The target is a DUF7674 domain-containing protein from Gammaproteobacteria.

Target sequence: MKTDDVVYNLLNEISVQFPDVKALMSIYDEDETTFKMEAFAKATTHAFALGYMEQAQRYLSFMAEKLINAEAKVIEYIDVYYVETLFWCASSHTIAVGWPLVPGNLQKLYINFHGKAPQN

Starting minibinder sequence: SAERKRREPVFILARAVFRLVRERGLGRRFREEMYRIFDALFLEEPVDEVREMVRALLEKVLRQ

Structure prediction before any mutation:
């Protein structure tokens, strides 16, 4: 499978698993894969902000699972376009309730980029 | 959309430069500049302004 195909497959799997996220990604063209992934990250942060903890945990658990033994391009997309954006501009409350629920492998990617856990 | 098509290359370039900063161990040194650009991307500031910020950061990193 070509490198670009693994990203399209990941986005399709997200859309099948999470119809609400599919709707959010639908405003982007098929080839705008980076913006689609960022939209998923924003949806995850918004779910915490709205108090939808179980929903946010389902998103995070799905992505944490996909990271396990993933191909390089999949790792890049999860690391760069999903994890880096998590909690950006989020309130102190959203961070406090959400961060402890982020799976450890995703927390490690976040800290590797940001240098620390998210702060308001 | 045509605006997103103009914005996407700058978005990708910025994220590539952020990775270069991290790979070279320069994250603490350039955190403030990276975060300013990240904020500009998040708020969708004018593409030409963001491109200039990214080019300026890249130049500083390459001079290290």

All structures and changes in binding described here are computational predictions, not measurements.

The first variant combines R15K in the binder's first helix with F42Y in its second, and it ranks better than the starting design. Like the arginine, K15 forms a salt bridge with target E84, hydrogen-bonds to the backbone of V80 and lies against V80 and Y81. Binder Y42 meets target K42, W88 and C89, just as the phenylalanine does. These unchanged contacts do not explain the gain, and neither mutation can be credited alone. Both are carried forward into the baseline.

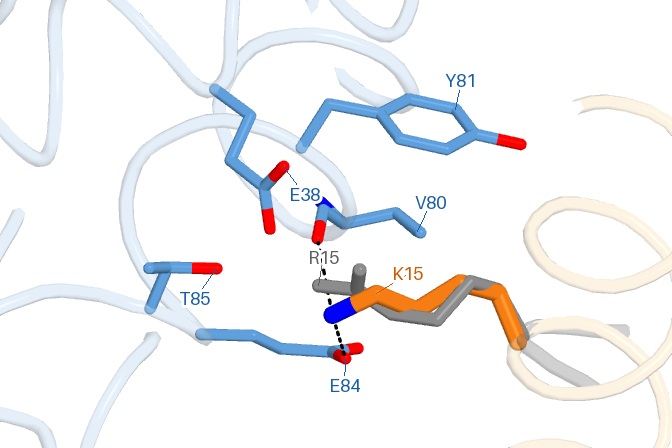
R15K beside target V80, Y81 and E84, with the old side chain in gray, the new one in orange and target residues in blue. Dashes in these pictures mark polar contacts in a single prediction; the text goes by what most predictions agree on, which may be fewer bonds.

With F18Y, in the first helix, predicted binding is much weaker. Either ring touches target F113, but elsewhere binder R7 loses contact with target F35, and binder R31 moves away from the like charge of target K116. The added hydroxyl gains no hydrogen bond, so it may be costly to accommodate beside a nonpolar partner. The baseline keeps F18.

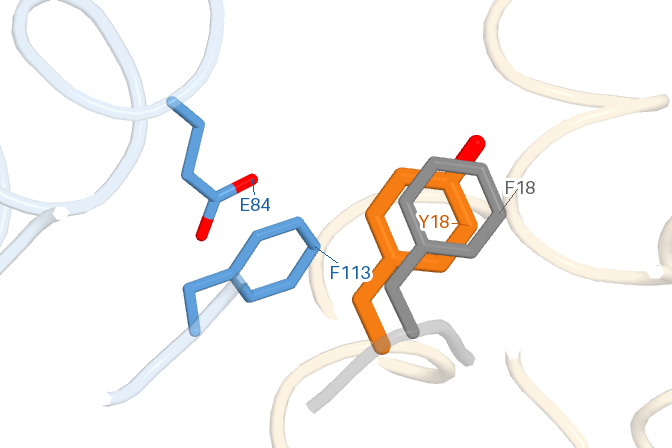
F18Y shown with target E84 and F113.

R7L, near the start of the same helix, is disfavored by the calculation and is dropped. Leucine rests against target F35 as arginine does, so the contacts offer no clear explanation. A nonpolar side chain is evidently not an automatic improvement next to an aromatic ring.

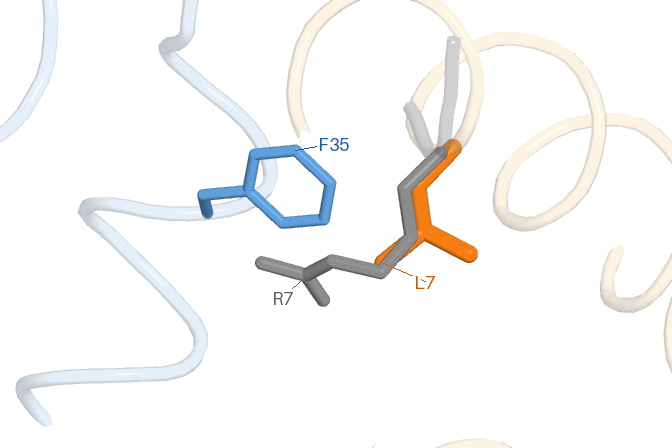
R7L next to target F35.

The modelled interface deteriorates sharply with F11W. In the baseline, this first-helix phenylalanine sits among target T34, F35, E38 and Y81. Tryptophan keeps the others but loses T34, which suggests that its larger ring system cannot settle in the same way. A new salt bridge between binder R22 and target E84 does not compensate, and F11 stays.

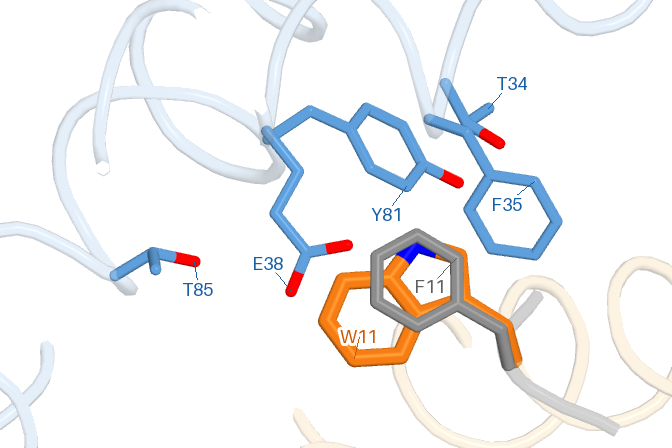
F11W among target T34, F35, E38 and Y81.

F38M, in the second helix, yields a better predicted binder. The phenylalanine contacts target E84, T85 and W88, while methionine exchanges T85 for F113. Binder M34 now also reaches F113, and binder R31 hydrogen-bonds to the backbone of target H114 and no longer lies near K116. A flexible, nonpolar chain plausibly lets this helix fit more closely against the target's aromatic residues. M38 joins K15 and Y42 in the baseline.

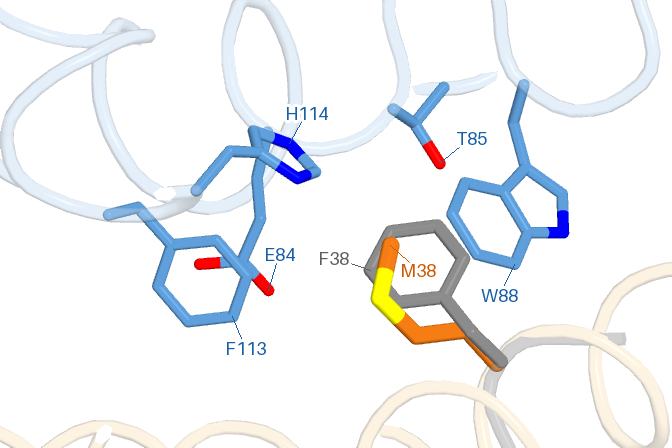
F38M with target E84, T85, W88, F113 and H114.

Y42V leaves predicted binding essentially unchanged. Valine gives up the tyrosine's contacts with target K42 and C89 and touches only W88. The lost contacts therefore seem to contribute little, and a large ring appears optional here. With nothing gained, the baseline retains tyrosine.

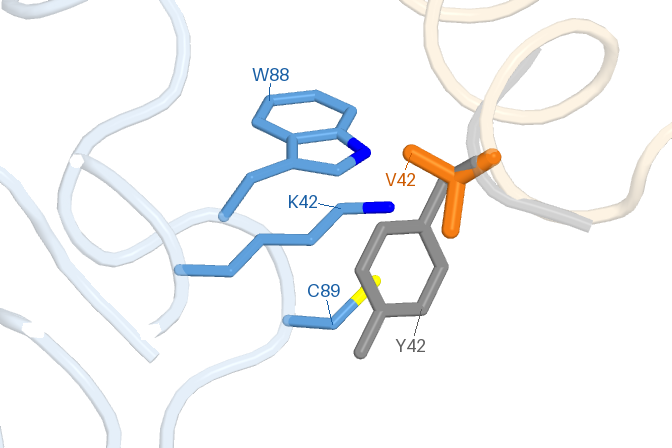
Y42V near target K42, W88 and C89.

The K15F variant ranks far worse and is discarded. Phenylalanine still lies against target V80 and Y81, and it touches E84, but it cannot reproduce the lysine's salt bridge to that carboxylate. Binder M38 also loses contact with E84, while binder R22 forms a salt bridge to it. Since arginine and lysine both pair with E84 from position 15, the likely requirement is a positive charge at this particular spot, which R22 cannot supply from farther along the helix.

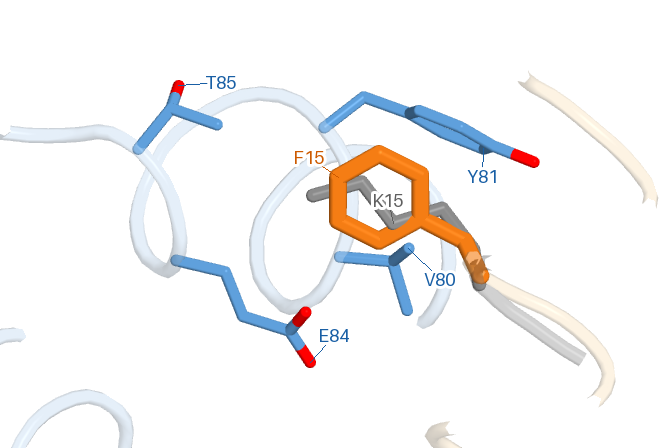
K15F alongside target V80, Y81 and E84.

Pairing I12A with F18L, both in the first helix, makes a much poorer predicted binder. Alanine loses the isoleucine's contact with target T34 and only grazes Y81, while leucine remains against F113. The surroundings shift too: binder K15 gains a salt bridge to target E38, binder R19 hydrogen-bonds to the backbone of target D79, and binder E8 loses its packing against target E32. Reduced nonpolar bulk could account for the decline, but it cannot be assigned to either mutation, and neither is kept.

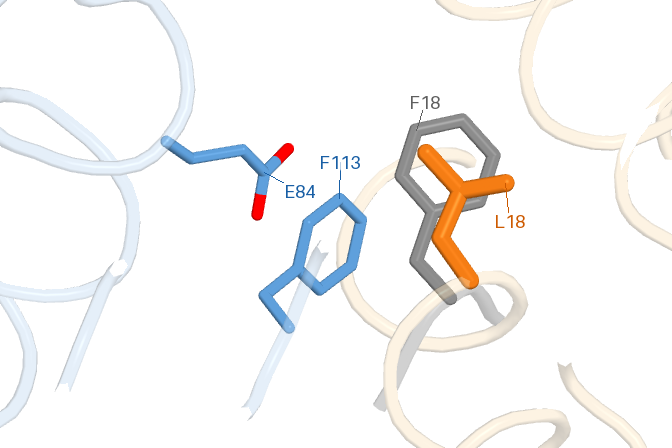
F18L, one mutation of the pair, with target E84 and F113.

F18M ranks about level with the baseline. Methionine preserves the contact with target F113, perhaps because its long, flexible chain can occupy much of the ring's space. Binder R19 gains a salt bridge to target D79, and binder R22 a hydrogen bond to the F113 backbone. In exchange, binder K15, R31 and M34 lose their respective contacts with target Y81, H114 and F113, and R31 again approaches target K116. These changes may roughly cancel, and F18 remains in place.

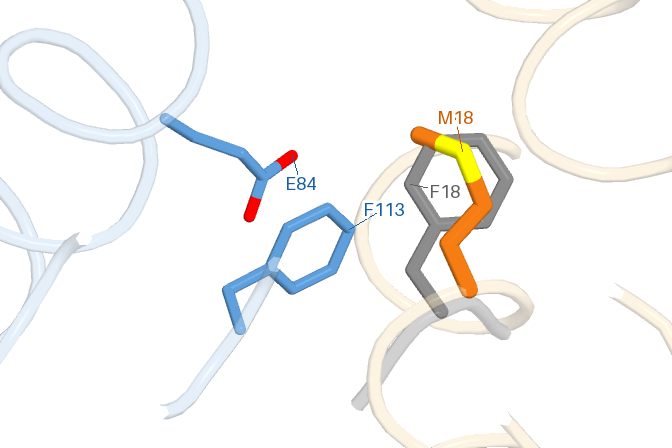
F18M beside target E84 and F113.

Y35M and Y42I, made together in the second helix, are strongly disfavored by the calculation and are set aside. No reliable binding arrangement emerges, so the new contacts cannot be described. In the baseline, binder Y35 lies against target W88 and H114 and hydrogen-bonds to H114, a combination methionine is poorly equipped to replace. Because position 42 tolerates valine, a close relative of isoleucine, Y35M is the likelier cause, although it is not tested alone.

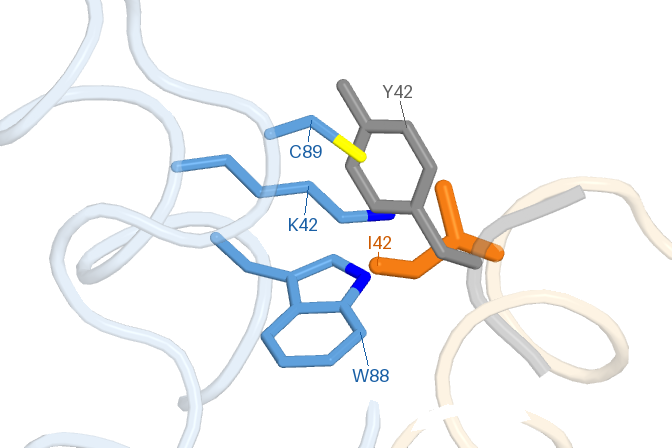
Y42I, one mutation of the pair, with target K42, W88 and C89.

Predicted binding is also far weaker when E8F is combined with Y35P, and the binder's placement is again uncertain. E8, in the first helix, sits close to the like charge of target E32, but it also contacts F35 and hydrogen-bonds to T34. Phenylalanine would remove that hydrogen bond along with any repulsion. Proline removes the tyrosine's means of engaging target W88 and H114 and may also distort the second helix. Either mutation could be responsible, and the baseline takes neither.

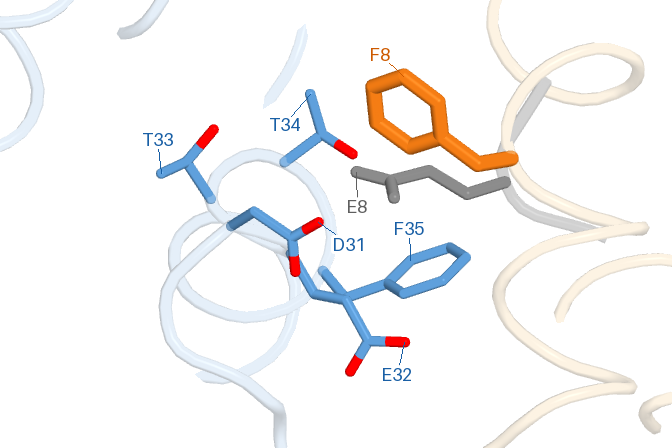
E8F, one mutation of the pair, near target E32, T34 and F35.

On its own, F18V ranks far worse than the baseline and is rejected. Valine still touches target F113, while binder R19 gains a salt bridge to target D79 and binder R31 comes near target K116. Both shifts also accompany the neutral F18M, so they are unlikely to explain the loss. More probably, short, β-branched valine fills the space poorly and suits the helix less well than phenylalanine or methionine.

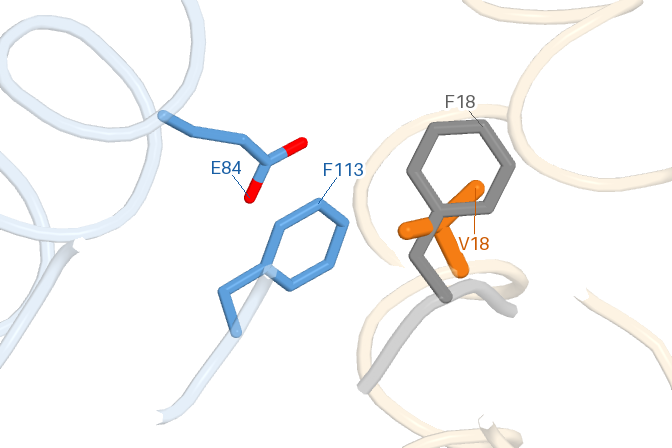
F18V shown with target E84 and F113.

K5R makes no appreciable difference to the modelled interface. From the start of the first helix, the lysine forms salt bridges with D29, D31 and E32 in an acidic target loop, and arginine keeps those to D29 and D31. Positive charge appears to matter more here than the exact side chain. The baseline continues with K5.

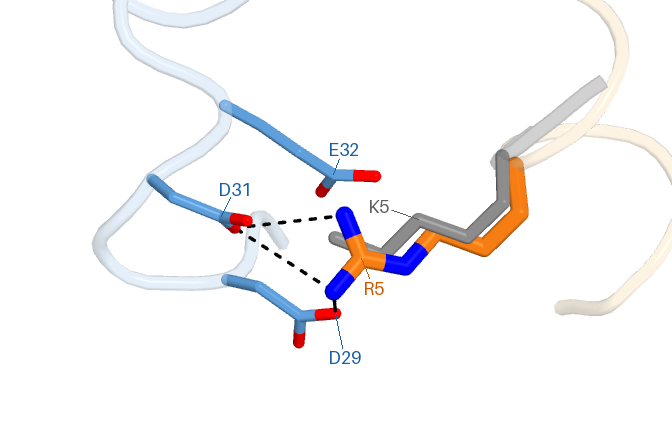
K5R facing target D29, D31 and E32.

When R4V accompanies F18Y, the calculation strongly disfavors the variant and cannot place it on the target with confidence. R4, in the first helix of the baseline, hydrogen-bonds to the backbone of target I27, lies along Y28, E32 and F35, and forms a salt bridge with E32. Valine has neither the reach nor the charge for this role. However, F18Y is already very unfavorable alone, so the cost of R4V remains unclear. Both mutations are dropped.

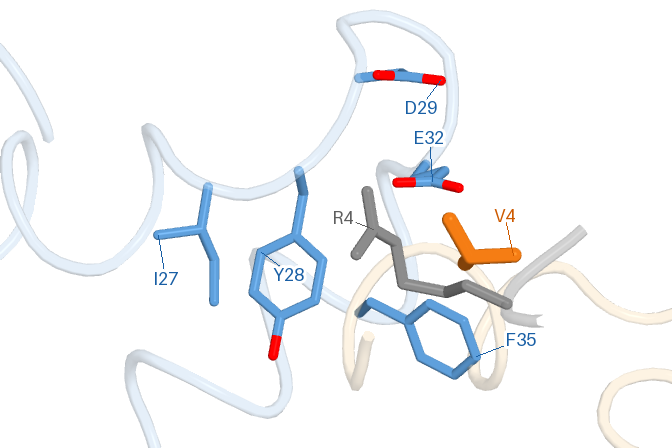
R4V, with the variant laid onto the baseline's pose, near target I27, Y28, E32 and F35.

The modelled interface deteriorates with R4K and Y42F together, and the baseline is unchanged. Lysine keeps the hydrogen bond to the backbone of target I27 but loses the arginine's contacts with Y28, E32 and F35, including the salt bridge. Binder K5 loses its bridge to E32 as well. Binder F42 meets the same target residues as tyrosine, namely K42, W88 and C89. The contacts thus point to R4K, whose small amine may be a poor substitute for arginine's broad guanidinium group, though a contribution from Y42F cannot be excluded.

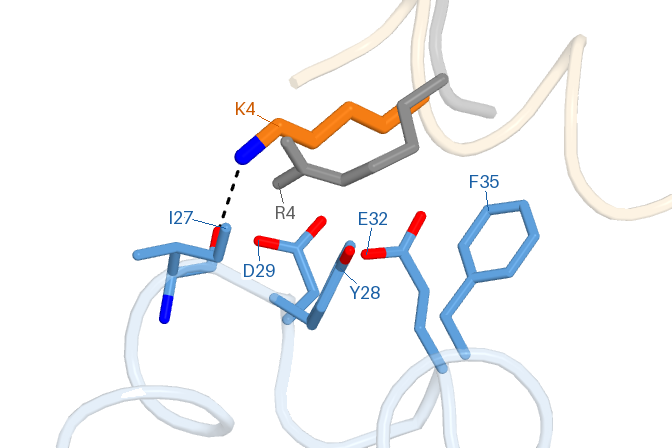
R4K, one mutation of the pair, beside target I27, Y28, E32 and F35.

F11Y with M38E gives a much poorer predicted binder, and neither mutation is adopted. Tyrosine retains the phenylalanine's contacts with target T34, F35, E38 and Y81 and adds a hydrogen bond to target E38. The new glutamate at binder position 38 still touches target W88, but it loses the methionine's contact with F113 and brings a negative charge close to E84. Binder R31 also approaches target K116. Repulsion and lost nonpolar contact make M38E the more plausible cause, while the effect of F11Y alone is unknown.

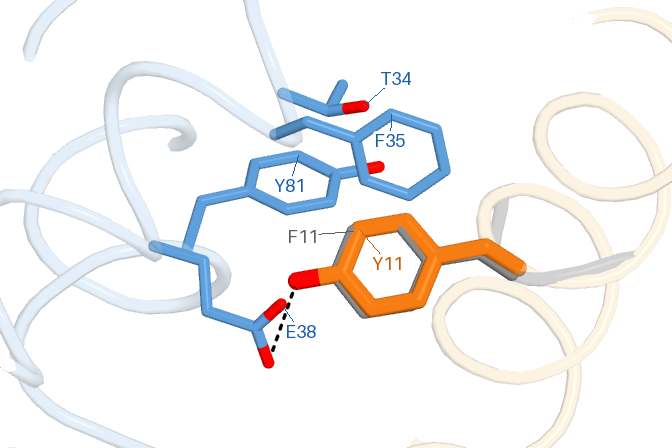
F11Y, one mutation of the pair, among target T34, F35, E38 and Y81.

The best design overall carries R15K, F38M and F42Y. It ranks far better than the starting design, and its interface is predicted with confidence.

Final sequence: SAERKRREPVFILAKAVFRLVRERGLGRRFREEMYRIMDALYLEEPVDEVREMVRALLEKVLRQ

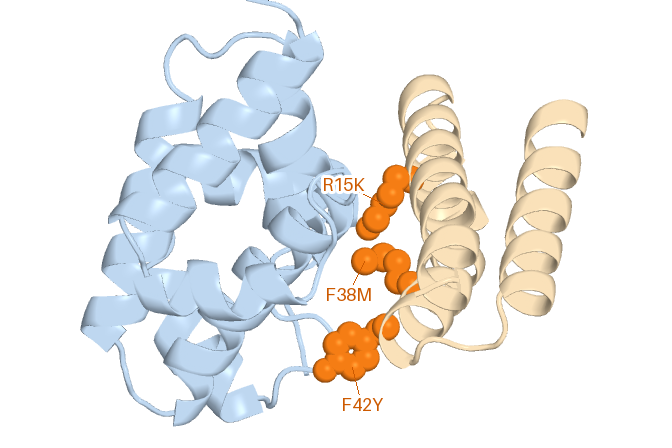
The final complex, with the target in pale blue, the binder in pale orange and the side chains that differ from the start as orange spheres.

The predictions favor a binder whose first helix offers positive charge to the target's acidic residues: arginine at position 4 and lysine or arginine at 5 for the D29–E32 loop, and a basic residue at 15, lysine in the best design, for E84. Arginine is also preferred to leucine at 7. Between the charged sites, binder F11 fits among target T34, F35, E38 and Y81, with binder I12 beside T34. Position 18 needs a sizeable nonpolar side chain, phenylalanine or methionine, against target F113.

On the second helix, the predictions favor methionine at 38, reaching target W88 and F113. Binder Y35, which engages W88 and H114, seems worth preserving, although it is only ever replaced alongside another mutation. Binder D39 hydrogen-bonds to W88 but is untested, and position 42 accepts valine about as well as tyrosine. The clearest choices to avoid are tryptophan at 11, phenylalanine at 15, and tyrosine or valine at 18. Paired mutations argue more tentatively against replacing R4, shrinking I12 or placing an acid at 38, close to target E84.